The binder covers a mostly β-strand surface on a pyridoxamine 5'-phosphate oxidase-related FMN-binding protein from Actinomycetes. A leucine and an isoleucine give this surface a hydrophobic patch, bordered by histidine, glutamate and glutamine side chains, and neighbouring helices and loops extend the site. The binder, an 89-residue miniprotein, lays its third helix on the patch and runs its second strand along the adjoining surface.

Target sequence: MTEGERDRQLQVLDVDECYRLLATEQIGRLGVNAEHYPLIFPVNFALDGTTIVIRTDTGTKLSAADHANVTFEVDQIDRGTRAGWSVLVRGLAEEVTAEHRAELVERTRASGVEPWAPGEHGHWMRLIPQQISGRRIVPGRLPPAFEPAAYP

Starting binder sequence: MKYLIISDKELKDILEEAKKDDSLKELLKKHKIKDSKDLLFYLAEHYENYVLNGKYRFNFDDDEELSDELFAAIYKLAIKNGAEEFEEE

All structures here are modelled, and every verdict on binding is a prediction drawn from them, not a measurement. Each candidate is made from the running best and compared with it, and its replacements are carried forward only if it ranks better.

## Candidate 1: F41V

The replacement F41V ranks worse than the starting design. Binder Phe41, in the third helix, rests against target His67, Leu92, Ala93, Glu94 and Ile128. With valine there, the binder cannot be placed reliably. Valine is hydrophobic too, but it is probably too short to span this patch, and its β-branched shape is less suited to a helix.

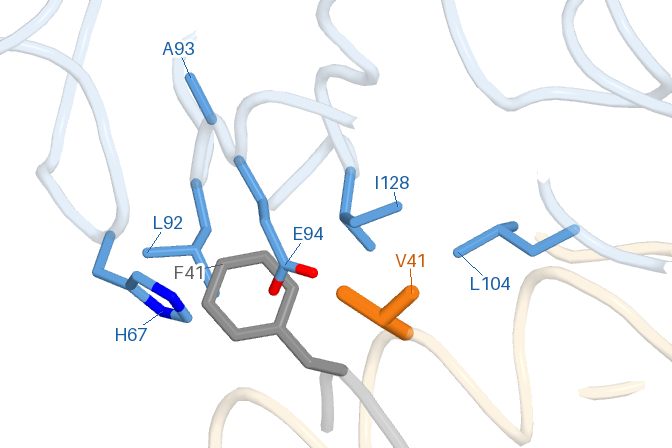
F41V near target His67, Leu92, Glu94 and Ile128, with the old side chain gray, the new one orange and target residues blue. In every panel, a dashed line is a polar contact in that particular model; some don't hold up in repeat predictions, and the text doesn't count them.

## Candidate 2: F41Y/N49F

Together, F41Y/N49F are predicted to destabilize the complex. Tyrosine adds a hydroxyl to the ring on the hydrophobic patch, while phenylalanine removes the amide of binder Asn49, a second-strand residue that hydrogen-bonds to target Thr50 and Thr51. No trustworthy arrangement of the two chains emerges, and either replacement could be responsible.

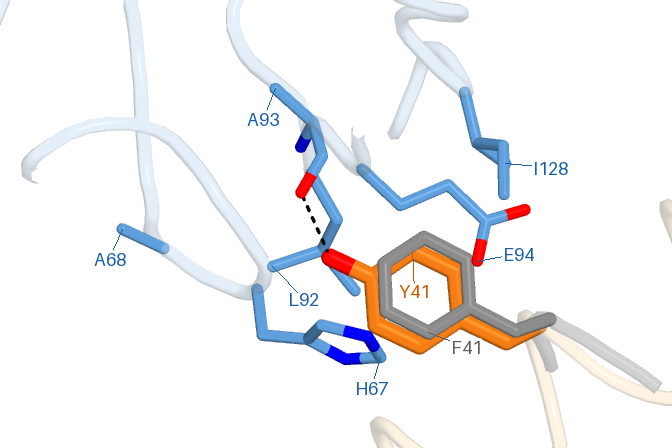
F41Y beside target His67, Leu92, Ala93, Glu94 and Ile128.

## Candidate 3: F41I/A44V

The pair F41I/A44V is predicted to be deleterious. Binder Phe41 and Ala44 lie about a helical turn apart, and both touch target Ile128. The candidate has no well-defined binding mode. Losing the flat ring may leave a gap, and two β-branched side chains may crowd or strain the helix.

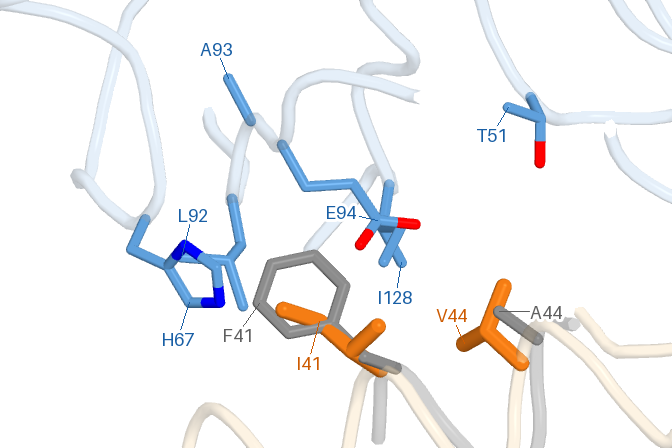
F41I/A44V with target His67, Leu92, Glu94 and Ile128.

## Candidate 4: N49E

On its own, N49E is predicted to be neutral. Binder Glu49 keeps the backbone hydrogen bond to target Thr50 and the bond to Thr51, but loses asparagine's additional bond to Thr50. Elsewhere, binder Val51 gains a backbone bond to target Thr50, while binder Tyr50 lets go of target Val15 and Asp16. Gains and losses may roughly cancel, and the starting design remains the running best.

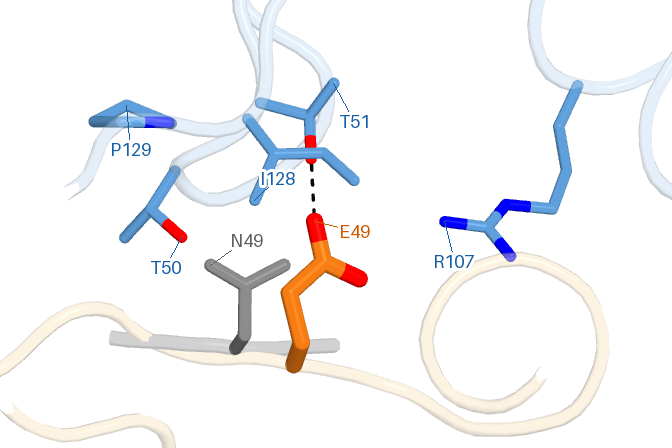
N49E near target Thr50, Thr51, Ile128 and Pro129.

## Candidate 5: E45Y

E45Y is predicted to stabilize the complex. Binder Glu45, in the third helix, touches target Leu104 but holds its negative charge close to target Glu94. Tyrosine instead hydrogen-bonds to Glu94, lies against target Leu104, Arg126 and Ile128, and makes a backbone hydrogen bond with target Arg107.

The likely benefit is twofold: a repulsion becomes a favorable polar contact, and a broad ring covers more nonpolar surface. Tyr45 is carried forward.

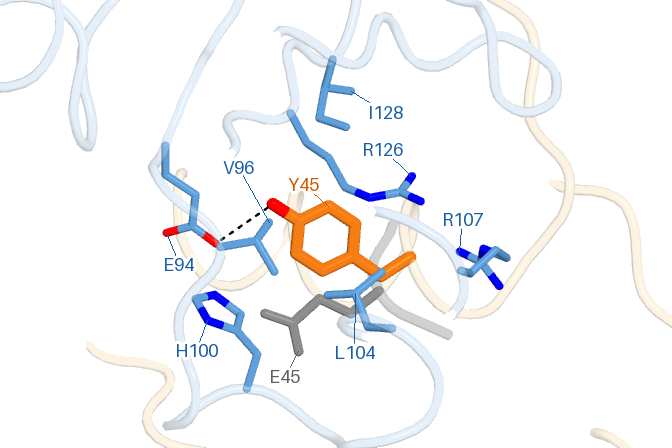
E45Y among target Glu94, Leu104, Arg107, Arg126 and Ile128.

## Candidate 6: V51P

With V51P, the design ranks far better. Binder Val51, in the second strand, touches target Pro129 and Gln130. Proline keeps both and also reaches target Tyr19 and Ile132. Other contacts adjust: binder Asp8 gains a hydrogen bond to target Gln130, and binder Leu40 trades target Ile128 and Gln130 for Leu92.

Proline often disrupts strands because it lacks a backbone NH. Here its ring appears to fit the target well, and its rigidity may hold the segment in a shape ready for binding. Pro51 joins the running best.

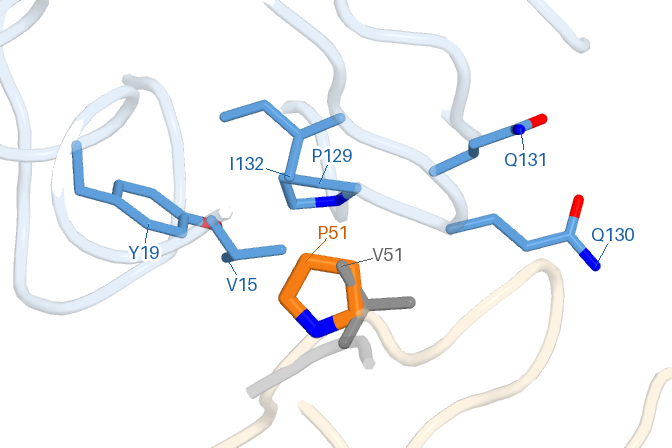
V51P against target Tyr19, Pro129, Gln130 and Ile132.

## Candidate 7: D35L/Y45W

D35L/Y45W is predicted to be strongly deleterious. In the running best, binder Asp35 hydrogen-bonds from a loop to target His67, and binder Tyr45 bonds to target Glu94. Leucine has no polar side-chain group, and tryptophan is bulkier than tyrosine and lacks its hydroxyl. Either change could explain why the model finds no dependable placement for the binder.

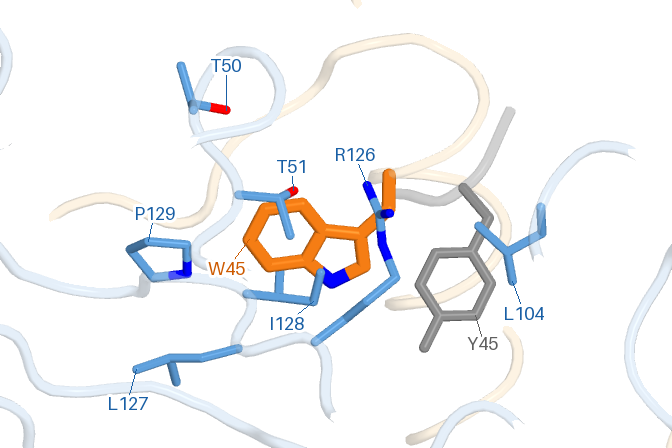
Y45W laid onto the earlier design's pose, near target Leu104, Arg126 and Ile128.

## Candidate 8: L40F

The single replacement L40F ranks worse. Binder Leu40, in the third helix, touches target Leu92, and phenylalanine extends that contact to Ile128 and Gln130. Binder Tyr56 gains a hydrogen bond to target Gln130, but binder Asp8 and Gly54 lose theirs, and binder Asp35 loses its bond to target His67. The larger ring seems to gain local packing at the expense of polar contacts elsewhere.

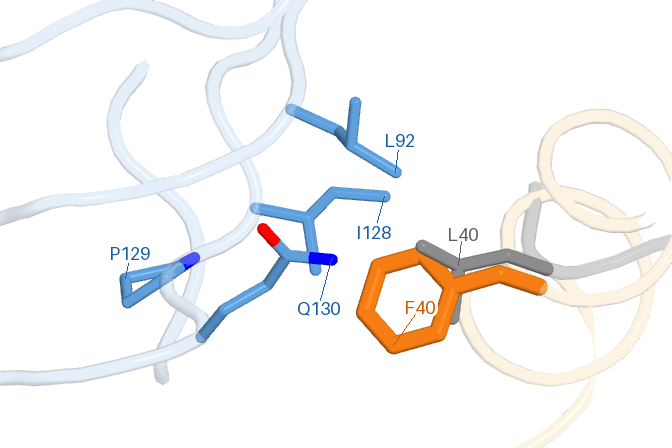
L40F beside target Leu92, Ile128, Pro129 and Gln130.

## Candidate 9: D35M/Y50R

Combining D35M and Y50R is predicted to destabilize the complex greatly. Binder Tyr50, in the second strand, leans on target Val15 and hydrogen-bonds to Asp16. Arginine could in principle pair with that aspartate, yet no convincing complex is obtained. The cause may be the lost aromatic ring, the loss of binder Asp35's bond to target His67, or both.

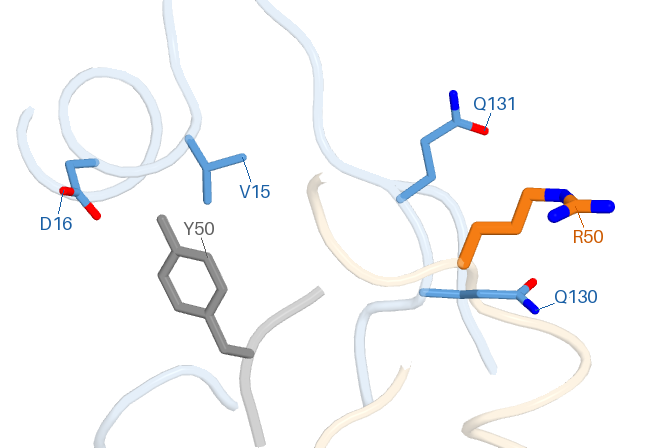
Y50R superimposed on the earlier design's pose, with target Val15, Asp16, Gln130 and Gln131.

## Candidate 10: K9E

K9E leaves the ranking about the same. Binder position 9 lies in the first helix, where neither lysine nor glutamate makes lasting contact with the target. That is probably why a full charge reversal matters so little. The running best keeps Lys9.

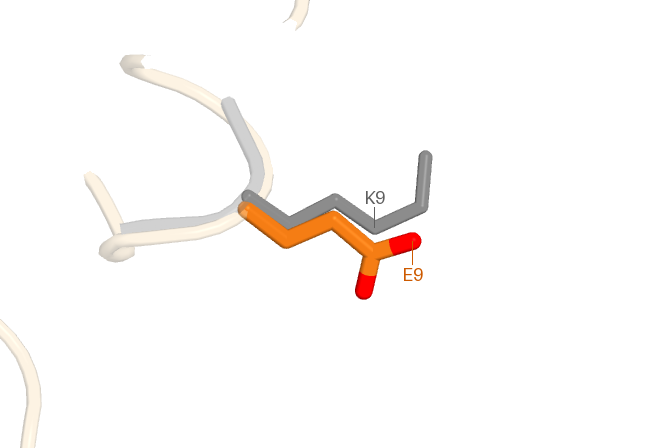
K9E, with no target residue near enough to be drawn.

## Candidate 11: K37R/F41Y

The design bearing K37R/F41Y ranks far worse. Binder Lys37, in the third helix, hydrogen-bonds to the backbone of target His67 and lies along His67 and Leu92, which binder Phe41 also touches. Both replacements look conservative, yet the binder's position becomes uncertain. This part of the site may have little room for a broader charged group or an extra hydroxyl, though the two effects cannot be separated.

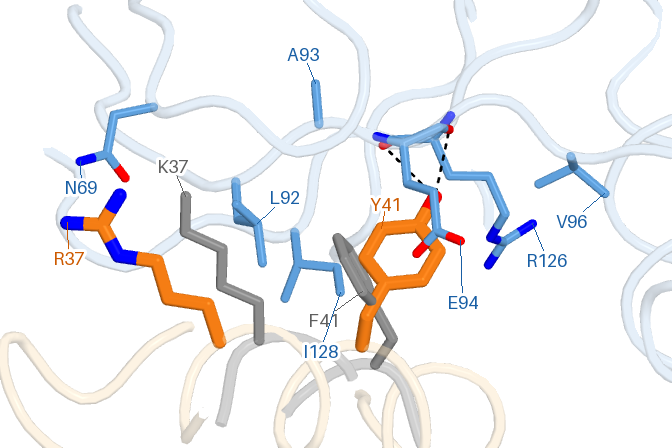
K37R/F41Y near target Asn69, Leu92, Glu94 and Ile128.

## Candidate 12: Y56L/F86I

Y56L/F86I is predicted to be beneficial. Binder position 56, in the third strand, touches target Gln130 as either tyrosine or leucine, while position 86, in the fourth strand, has no persistent target contact before or after. Binder Leu40 regains target Ile128 and Gln130, and binder Asn49 exchanges a hydrogen bond to target Pro129 for one to Thr50. Binder Gly54 loses a backbone bond to target Gln130.

The smaller side chains may let the binder settle differently, but the contacts give no clear explanation. Both replacements are carried forward.

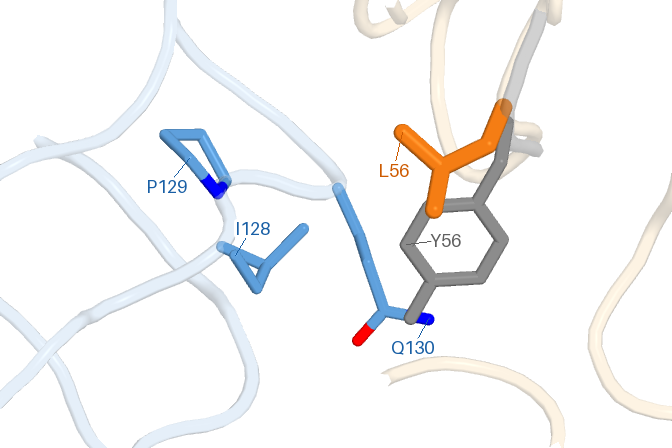
Y56L next to target Ile128, Pro129 and Gln130.

## Candidate 13: F41Y/Y45F

Exchanging the two aromatic residues, F41Y/Y45F, is predicted to be highly deleterious. Binder Tyr41 now hydrogen-bonds to target Glu94 and still touches Leu92 and Ile128, but gives up His67 and Ala93. Binder Phe45 cannot hydrogen-bond to target Glu94, although its packing spreads to Val96, His100 and Ile128.

The whole binder shifts, breaking the hydrogen bonds from its Asp35 and Lys37 to target His67 and from its Asp8 to target Gln130. A plausible reading is that the hydroxyl suits position 45, whereas at position 41 it pulls the helix out of place.

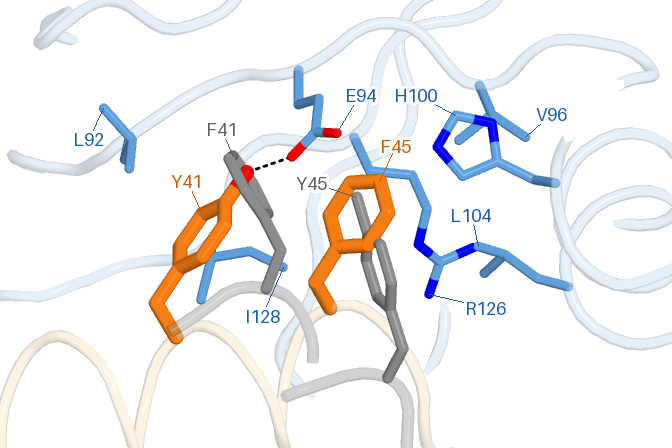
F41Y/Y45F with target Leu92, Glu94, Val96, His100, Leu104 and Ile128.

## Candidate 14: L40F

Made on the running best that now carries Leu56 and Ile86, L40F is predicted to be neutral. Binder Leu40 already touches target Leu92, Ile128 and Gln130, so phenylalanine finds no new partner. Binder Leu56 moves from target Gln130 to Ile128. The replacement is not kept, but the contrast with candidate 8 shows that its predicted effect depends on the rest of the binder.

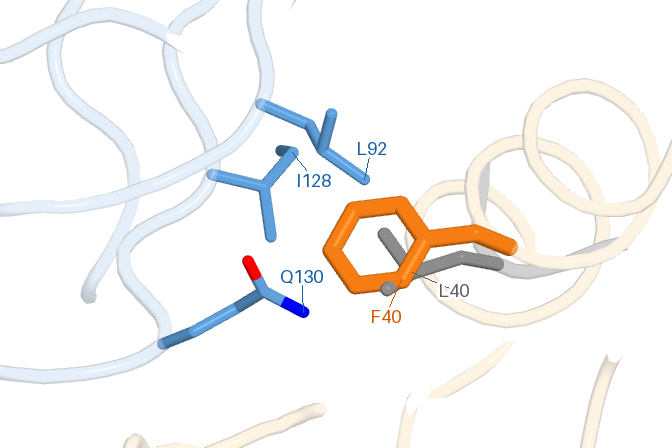
L40F against target Leu92, Ile128 and Gln130.

## Candidate 15: L40F/L56V

The combination L40F/L56V ranks better. Binder Phe40 covers target Leu92, Ile128 and Gln130 as leucine does, and binder Val56 keeps the contact with target Gln130, so the contacts alone do not explain the gain.

Only Val56 distinguishes this design from candidate 14, which suggests that valine helps, at least alongside Phe40. It favors strand geometry and may leave more room for the ring. Both replacements enter the running best.

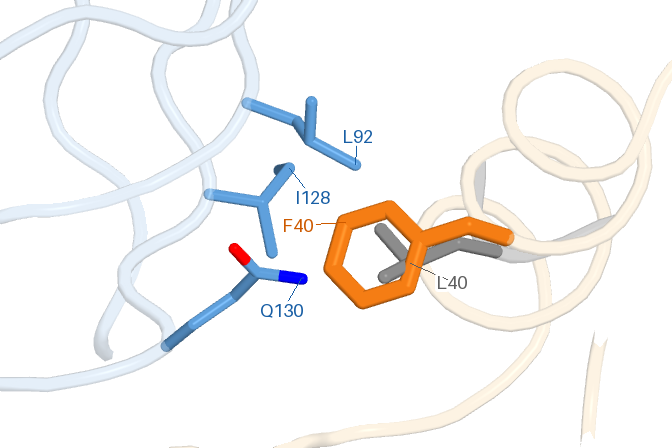
L40F alongside target Leu92, Ile128 and Gln130.

## Candidate 16: K9E/N49P

With K9E/N49P, the design ranks about the same. Binder position 9 again has no lasting target contact. Binder Pro49 preserves the backbone hydrogen bond to target Thr50 and adds a contact with Ile128, while binder Pro51 reaches target Val15. The extra packing brings no evident gain. As with Glu49 earlier, the result suggests that the asparagine side chain is dispensable. Neither replacement is kept.

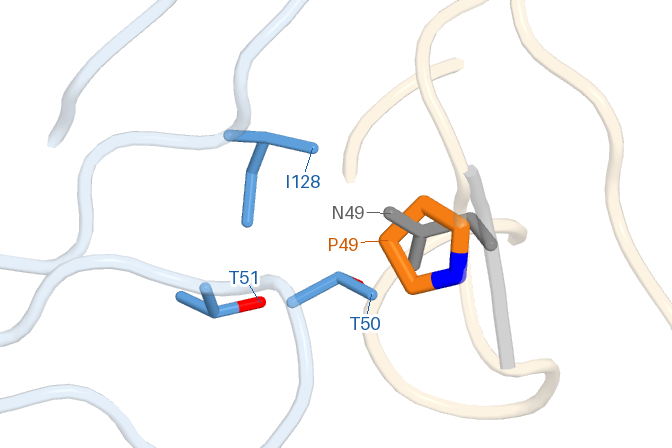
N49P near target Thr50, Thr51 and Ile128.

## Candidate 17: N49D/P51V

N49D/P51V is predicted to destabilize the complex severely. Binder Asp49 keeps the backbone bond to target Thr50 and touches Ile128. Binder Val51 retains target Pro129 and Gln130 and picks up Gln131, but no longer reaches Tyr19 or Ile132. Binder Tyr50 also loses target Val15 and Asp16, and binder Asn53 loses its hydrogen bond to target Gln131. Given candidate 6, removing the proline is the likelier cause, although the new charge at position 49 may contribute.

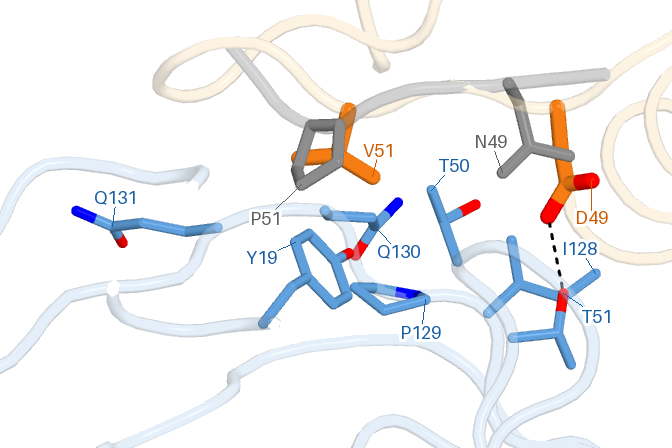
N49D/P51V with target Tyr19, Thr50, Ile128, Pro129, Gln130 and Gln131.

## What the predictions favor

The best design overall is candidate 15, which carries L40F/E45Y/V51P/Y56V/F86I. It ranks far better than the starting design, and its interface is modelled with confidence.

Final binder sequence: MKYLIISDKELKDILEEAKKDDSLKELLKKHKIKDSKDLFFYLAYHYENYPLNGKVRFNFDDDEELSDELFAAIYKLAIKNGAEEIEEE

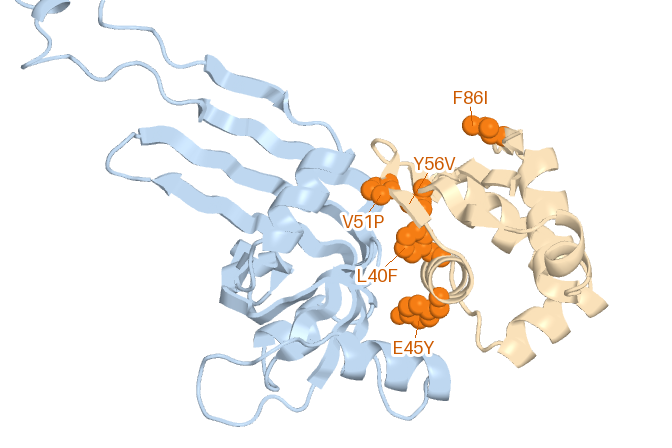
The whole final complex, with the target pale blue, the binder pale orange and the side chains that differ from the start as orange spheres.

On the binder's third helix, the predictions favor phenylalanine at position 41, over target Leu92 and Ile128, and tyrosine at position 45, where it can both pack and hydrogen-bond to target Glu94. Every candidate that alters Phe41 ranks worse, although only valine is tried alone. In the second strand, they strongly favor proline at position 51, fitted against target Tyr19, Pro129, Gln130 and Ile132.

Around these positions, the favored design keeps binder Asp35 and Lys37 by target His67, and binder Tyr50 by target Val15 and Asp16, though the evidence for each comes from paired replacements. Binder position 49 tolerates glutamate or proline, each with the backbone bond to target Thr50 intact. Binder positions 40 and 56 are best chosen together, with Phe40 faring best beside the small Val56.

The predictions argue against a binder that places a negative charge next to target Glu94, shrinks its Phe41 or adds a hydroxyl to it, gives up its Pro51, or adds bulk at the cost of the surrounding hydrogen bonds.